Engineer: The target is proteasome assembly chaperone 3 from a Candidatus Lokiarchaeota archaeon.

Target sequence: MKEIITKIFEFEDFSIFLKLFQLHKSHLLLLSDKEDMGIGEVTLSSPTTIEGLKANSSTYNLFGMHHNTLNSIIAKRAAHLCQTPVLTLVFLAHQIEDQEVIKTIVNFLNQVMKKDPKNK

Starting minibinder sequence: SVEALKMELFDILVETIELKNYADEVSSSDKEMIEFLEKRAKKALKSIIKLMKKFEANPNVSNNMKNFGKEIKSELERIIKKLRKLKAQ

Predicted structure:
């Protein structure tokens, strides 16, 4: 397992920590407001490589605040950008709007893994 | 069904973020790319308008969610205006 991305996002009252690891033909994405990452929601997503099939995701809630939509959106985006299955772990204890986390994380992932605009 | 509408909303948000990033980077000389991005942005604008109508038909959609839809719509309108300005250069 190889760490390939590490980022800290600073908010007024807390930080969000992101780590991306490369596994065998897959990735592990960790997202949390705890530096040690915590266990919360788990989502497995895969990119589509076959015309007519849609990306899949499955979310399991373990602990913390429920962010099913947030986790699914980030996991699907990560799988698309990585072009591999991605296991995503999200633990957020702070009250923050999902849209603010989505904007921050998606904007960062787009910047570090830029794609051709004609290839959605 | 509110959760399904929320998923649609955030899918459009992701598209809007991507379009803004591309619009901020595209050269005014790349007319083909500008037109492609404008087409994508107009499609996303139609999608958010349609979704906002679904919000009005569902009494369980919060005012916060409706206001966020308006933010996305406004951002897409700004992106389209920027692309048209770049195309005119």

Analyst: All structures and binding changes here are computed predictions, not measurements.

Engineer: The first mutant is E32Y+F36S, on the binder's second helix. E32 forms a salt bridge with the target's K118, and F36 rests against P117 and K118 in that loop. What happens?

Analyst: The modelled interface deteriorates, and the binder has no reliable placement. Losing a charge pair and an aromatic cover probably loosens its hold on the loop, though either change could be responsible.

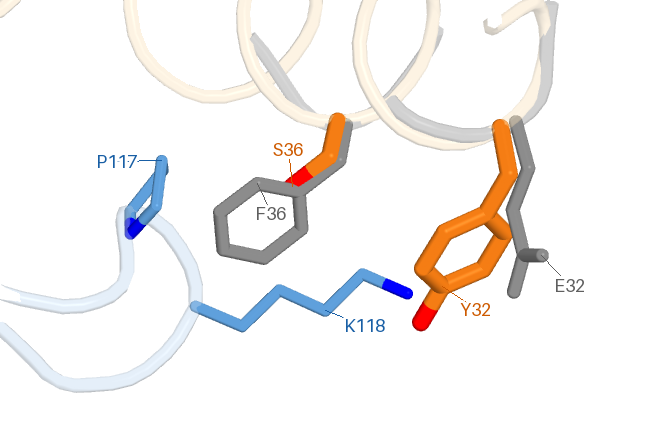
E32Y+F36S overlaid on the parent's pose near target P117 and K118, with old side chains gray, new ones orange and target residues blue. Dashes in these pictures mark polar contacts in a single prediction; only those that persist from model to model count as bonds in the text.

Engineer: Back on the starting sequence, what about E18H+R40E? E18 pairs with the target's R77, and R40 hydrogen-bonds to the backbone of its P117.

Analyst: The predicted effect is negative, and the pose is uncertain. Histidine lacks the negative charge that suits R77, and glutamate cannot donate arginine's hydrogen bond, so both are suspects.

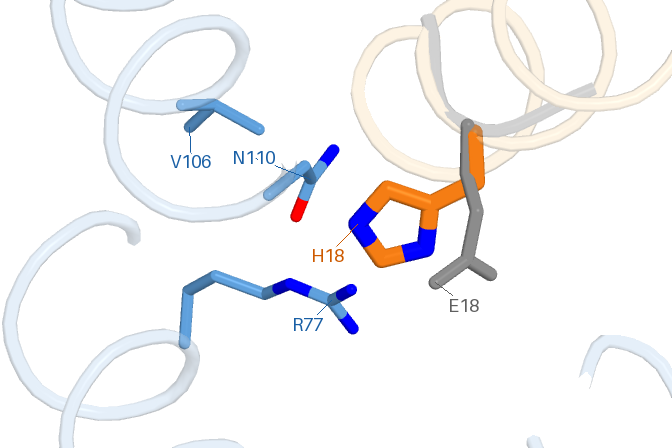
E18H overlaid on the parent's pose, with target R77, V106 and N110.

Engineer: N21Q lengthens a first-helix amide that hydrogen-bonds to the target's N107. How does it fare?

Analyst: The modelled interface improves greatly. Q21 bonds to both the side chain and backbone of N107, and also bonds to and lies against the target's N110. The extra methylene seems to bring the amide within reach of these polar partners. This mutant becomes the parent sequence.

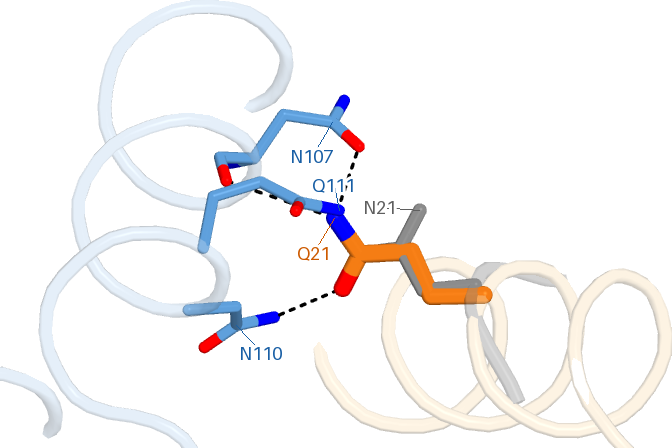
N21Q beside target N107, N110 and Q111.

Engineer: Next is L13F+E15W. L13 sits against the target's Q99, I102 and K103, while E15 has no stable partner.

Analyst: Here the predicted effect is negative. F13 retains only K103, and W15 finds no lasting contact. The binder's E18 gains a salt bridge to target K120, but Q21 loses its backbone bond to N107. The larger rings may shift the helix, though I cannot say which matters.

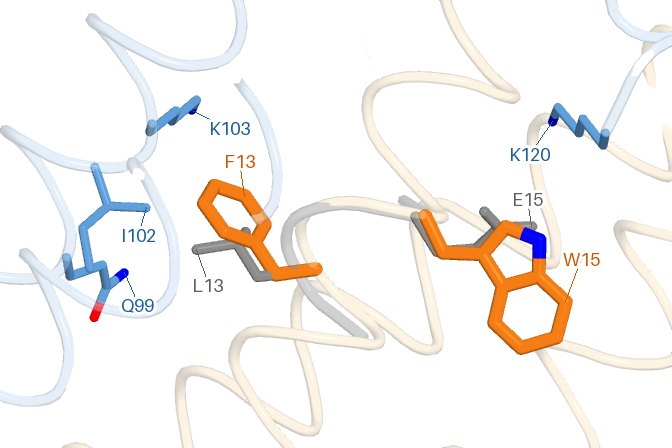
L13F+E15W with target Q99, I102, K103 and K120.

Engineer: And E18L+E71Y? E18 bridges to the target's R77, and E71, on the third helix, to its K103.

Analyst: The modelled interface deteriorates sharply, leaving no trustworthy pose. Neither replacement can form a salt bridge, which suggests that these basic target residues favor acidic partners.

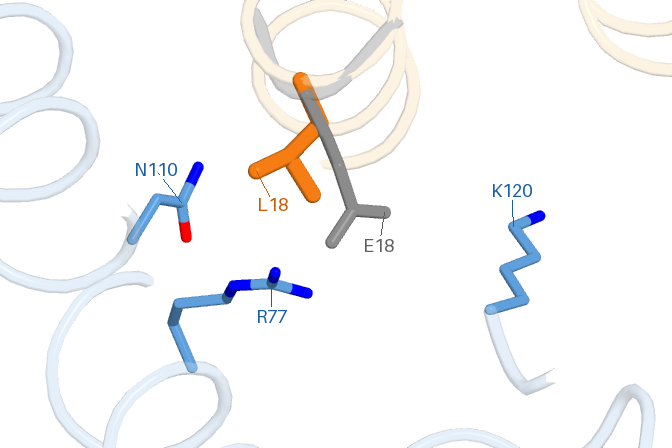
E18L overlaid on the parent's pose, with target R77, N110 and K120.

Engineer: What does F10Y+D11E do? F10 nestles among the target's T69, I73, D98, Q99 and I102, and D11 pairs with its K54 and K76.

Analyst: The predicted effect is positive. Y10 keeps those neighbors except Q99, and E11 pairs with K76 alone. The ring and charge both survive, perhaps with a better fit, but the contacts don't explain the gain. Both changes enter the parent sequence.

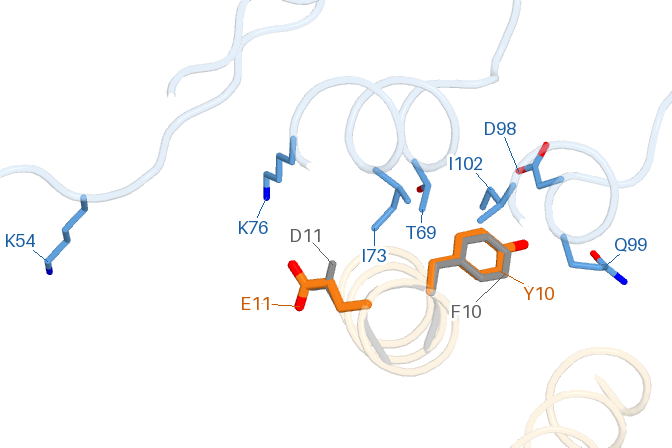
F10Y+D11E with target K54, T69, I73, K76, D98 and I102.

Engineer: Now take Y10T+E71Y. Y10 touches the target's T69, I73, D98 and I102, and E71 has no consistent contact in this parent.

Analyst: The effect is predicted to be strongly negative, and the binder's placement is doubtful. Threonine is probably too small to fill the ring's space. However, E71Y has now appeared in both strongly negative mutants and may contribute.

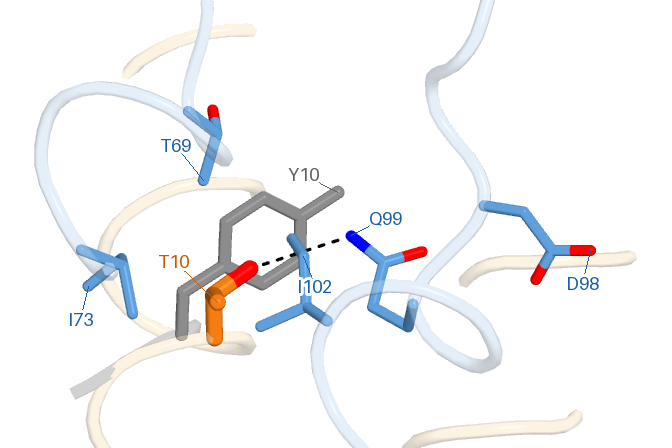
Y10T among target T69, I73, D98 and I102.

Engineer: How about Y10E+M33F? Y10 has the same neighbors, and M33 leans on the target's P117 and K118.

Analyst: There is a large deterioration in the modelled interface, with no dependable pose. Glutamate would put a charge beside the target's isoleucines and acidic D98, a likely mismatch. A rigid ring at binder position 33 might also fit the loop poorly.

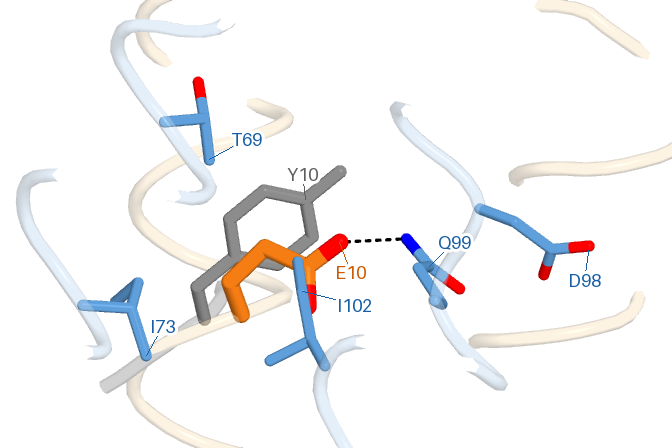
Y10E among target T69, I73, D98 and I102.

Engineer: V14L enlarges a first-helix residue that touches the target's V106. What is the result?

Analyst: The predicted effect is negative. L14 reaches the target's I73 and R77 as well as V106, and the binder's K6 gains a salt bridge to D98. The added contacts don't account for the decline; possibly leucine crowds a space that valine already fills.

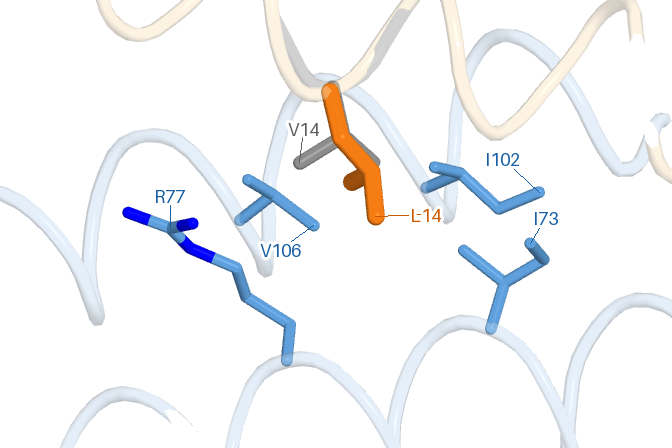
V14L with target I73, R77, I102 and V106.

Engineer: Consider E3S+F68Y. E3 hydrogen-bonds to the target's T69, and F68, on the third helix, lies against its Q99 and K103.

Analyst: The modelled interface is about as good as before. S3 only grazes T69, and Y68 keeps just Q99. The lost contacts appear dispensable, unless the changes offset each other. The parent sequence stays.

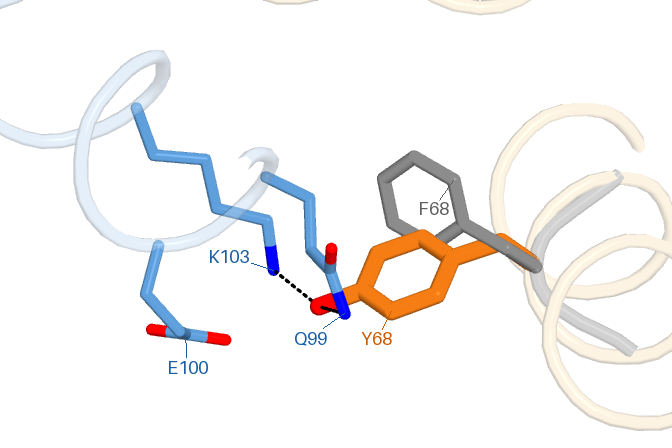
F68Y near target Q99, E100 and K103.

Engineer: What about E15L+R40K? E15 has no steady partner. R40 bonds to the backbone of the target's P117 and lies along K120, despite their like charges.

Analyst: The predicted effect is strongly negative. L15 makes no stable contact, and K40 merely brushes P117. Lysine may lack the reach and bonding geometry of arginine, although removing an acid near this basic surface could also hurt.

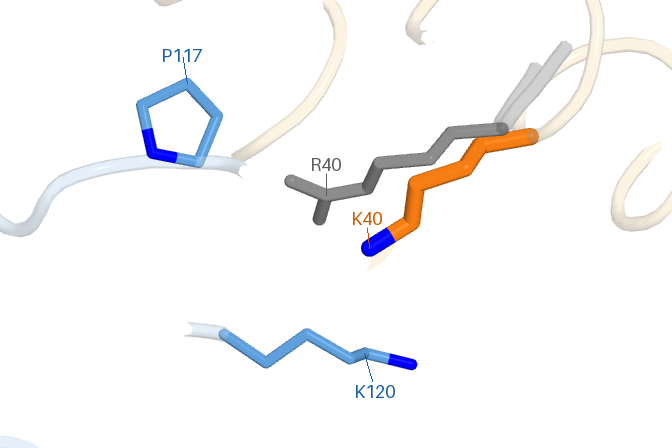
R40K with target P117 and K120.

Engineer: Next comes I34A+F68L. I34, on the second helix, has no regular target contact, while F68 touches the target's Q99 and K103.

Analyst: The modelled interface improves. A34 still has no partner, and L68 touches only Q99. The contacts offer no clear reason, though smaller side chains might let the helices settle better. The parent sequence takes both changes.

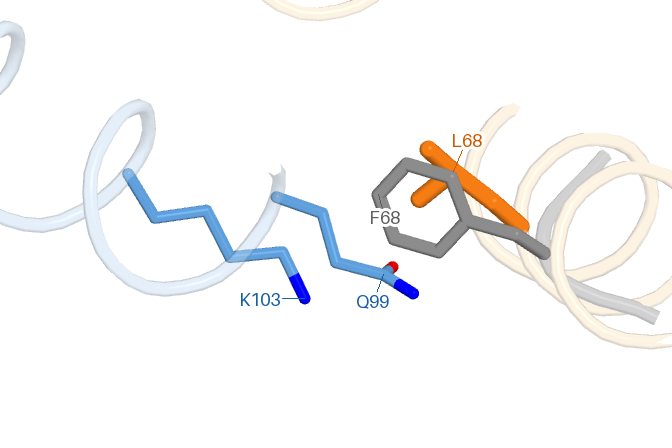
F68L beside target Q99 and K103.

Engineer: Q21N+A34I restores two starting residues. Q21 bonds to the target's N107 and N110, and A34 has no target partner. How does that compare?

Analyst: Its predicted effect is negative. N21 only skims N107, N110 and Q111, and I34 gains no contact. This fits the earlier result for N21Q alone, where reach seemed to matter, though position 34 may play a part.

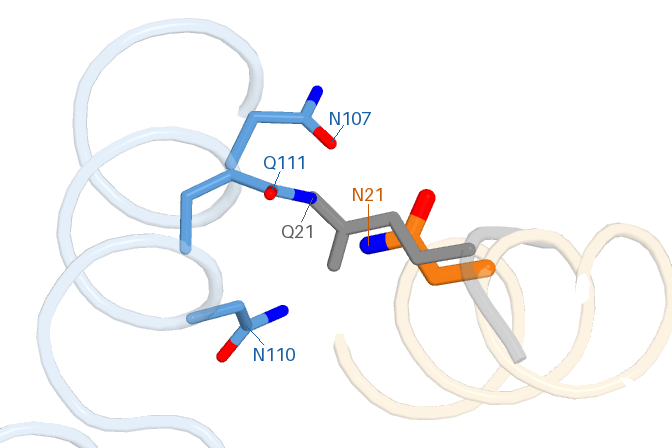
Q21N with target N107, N110 and Q111.

Engineer: And L37P+L68W? L37, within the second helix, lightly touches the target's P117, and L68 rests on its Q99.

Analyst: The modelled interface deteriorates severely. W68 spreads over Q99, E100 and K103, but P37 has no stable contact, and the binder's Y22, E32 and F36 lose interactions with the target loop around P117. Proline probably distorts the helix facing that loop, so tryptophan cannot be judged separately.

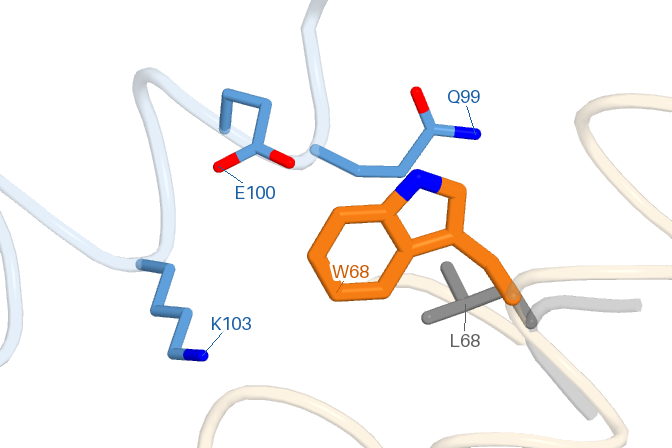
L68W with target Q99, E100 and K103.

Engineer: E25Q removes the charge from a first-helix residue that pairs with the target's K114. What follows?

Analyst: The predicted effect is essentially neutral. Q25 makes only faint contact with K114, so that salt bridge seems to add little, perhaps because water competes for it. The parent sequence keeps E25.

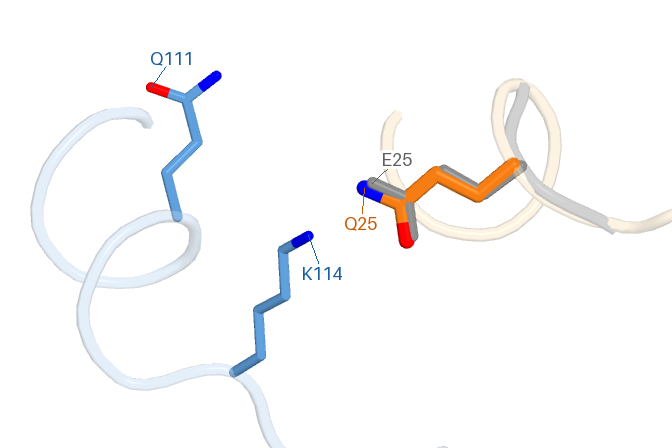
E25Q near target Q111 and K114.

Engineer: What happens with L13I+E71R? L13 sits against the target's I102 and K103, and in this parent E71 pairs with K103.

Analyst: The modelled interface deteriorates. I13 scarcely reaches I102, and R71 just brushes Q99. Both positions lose K103, plausibly because isoleucine branches differently and arginine repels lysine. A new hydrogen bond from the binder's Y10 to target D98 doesn't make up for it.

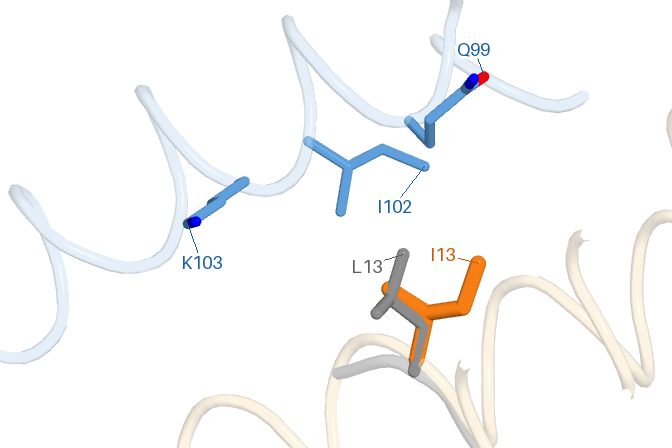
L13I with target Q99, I102 and K103.

Engineer: Y22K replaces a first-helix ring that bonds to the backbone of the target's K115 and covers P117. What is predicted?

Analyst: A negative effect. K22 bonds to the backbone of K120 instead. The binder's E32 loses K118, F36 loses P117 and L13 loses I102. Aromatic rings stack well on proline, so tyrosine probably helps position the loop for its neighbors.

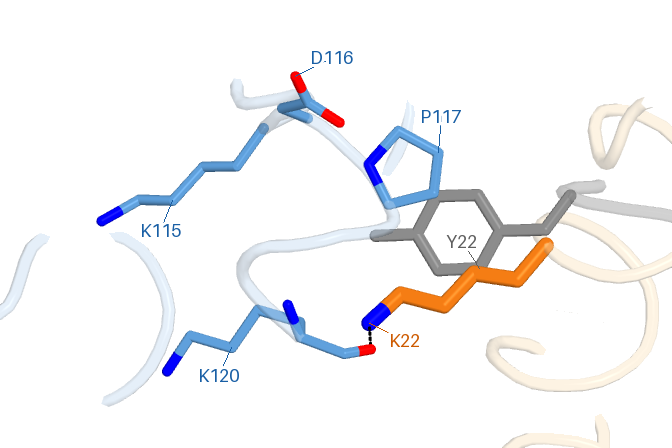
Y22K with target K115, D116, P117 and K120.

Engineer: And M7E+Y22W? M7 lies on the target's T69 and I73, and Y22 holds K115 and P117 as before.

Analyst: The modelled interface neither improves nor deteriorates appreciably. E7 trades its packing for a salt bridge to target K76. W22 preserves the K115 bond and P117 contact and adds K114, consistent with an aromatic ring suiting this spot. Neither change is kept.

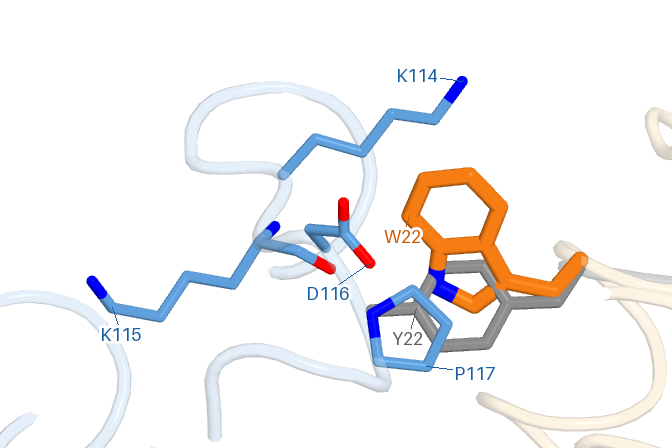
Y22W with target K114, K115, D116 and P117.

Engineer: Which design is best overall?

Analyst: The one carrying F10Y+D11E+N21Q+I34A+F68L. Its predicted interface is confident and far better than the starting one.

Final sequence: SVEALKMELYEILVETIELKQYADEVSSSDKEMAEFLEKRAKKALKSIIKLMKKFEANPNVSNNMKNLGKEIKSELERIIKKLRKLKAQ

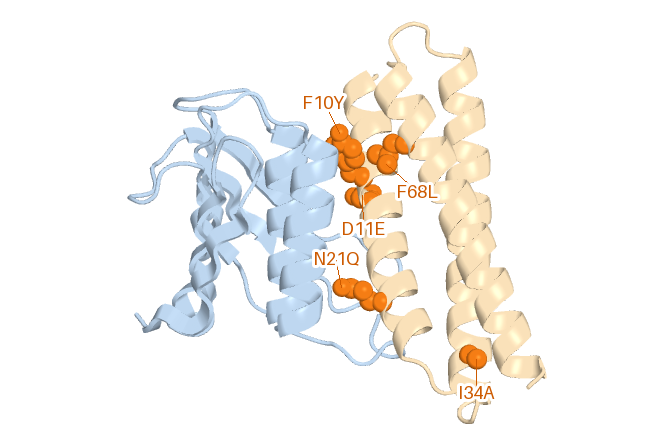
The final complex, with the target pale blue, the binder pale orange and side chains that differ from the start as orange spheres.

Engineer: What does this target want from a binder?

Analyst: The predictions favor a first helix with closely fitting side chains: an aromatic at position 10 against the target's I73 and I102, leucine at 13, and a compact valine at 14 against V106. Glutamine at 21, reaching the target's N107 and N110, is the clearest single gain.

At the target's P117 loop, they favor an aromatic at binder position 22 and an intact second helix presenting E32, M33, F36 and R40. They also favor keeping the binder's E11, E18 and E71 opposite target K76, R77 and K103. Most of these preferences come from paired changes and are less certain, as is the benefit of smaller residues at 34 and 68. Binder positions 3, 7 and 25 look more tolerant.

The predictions argue against a small or acidic residue at 10, lysine at 22, proline within the second helix, and adding bulk just to gain contacts, as leucine at 14 shows.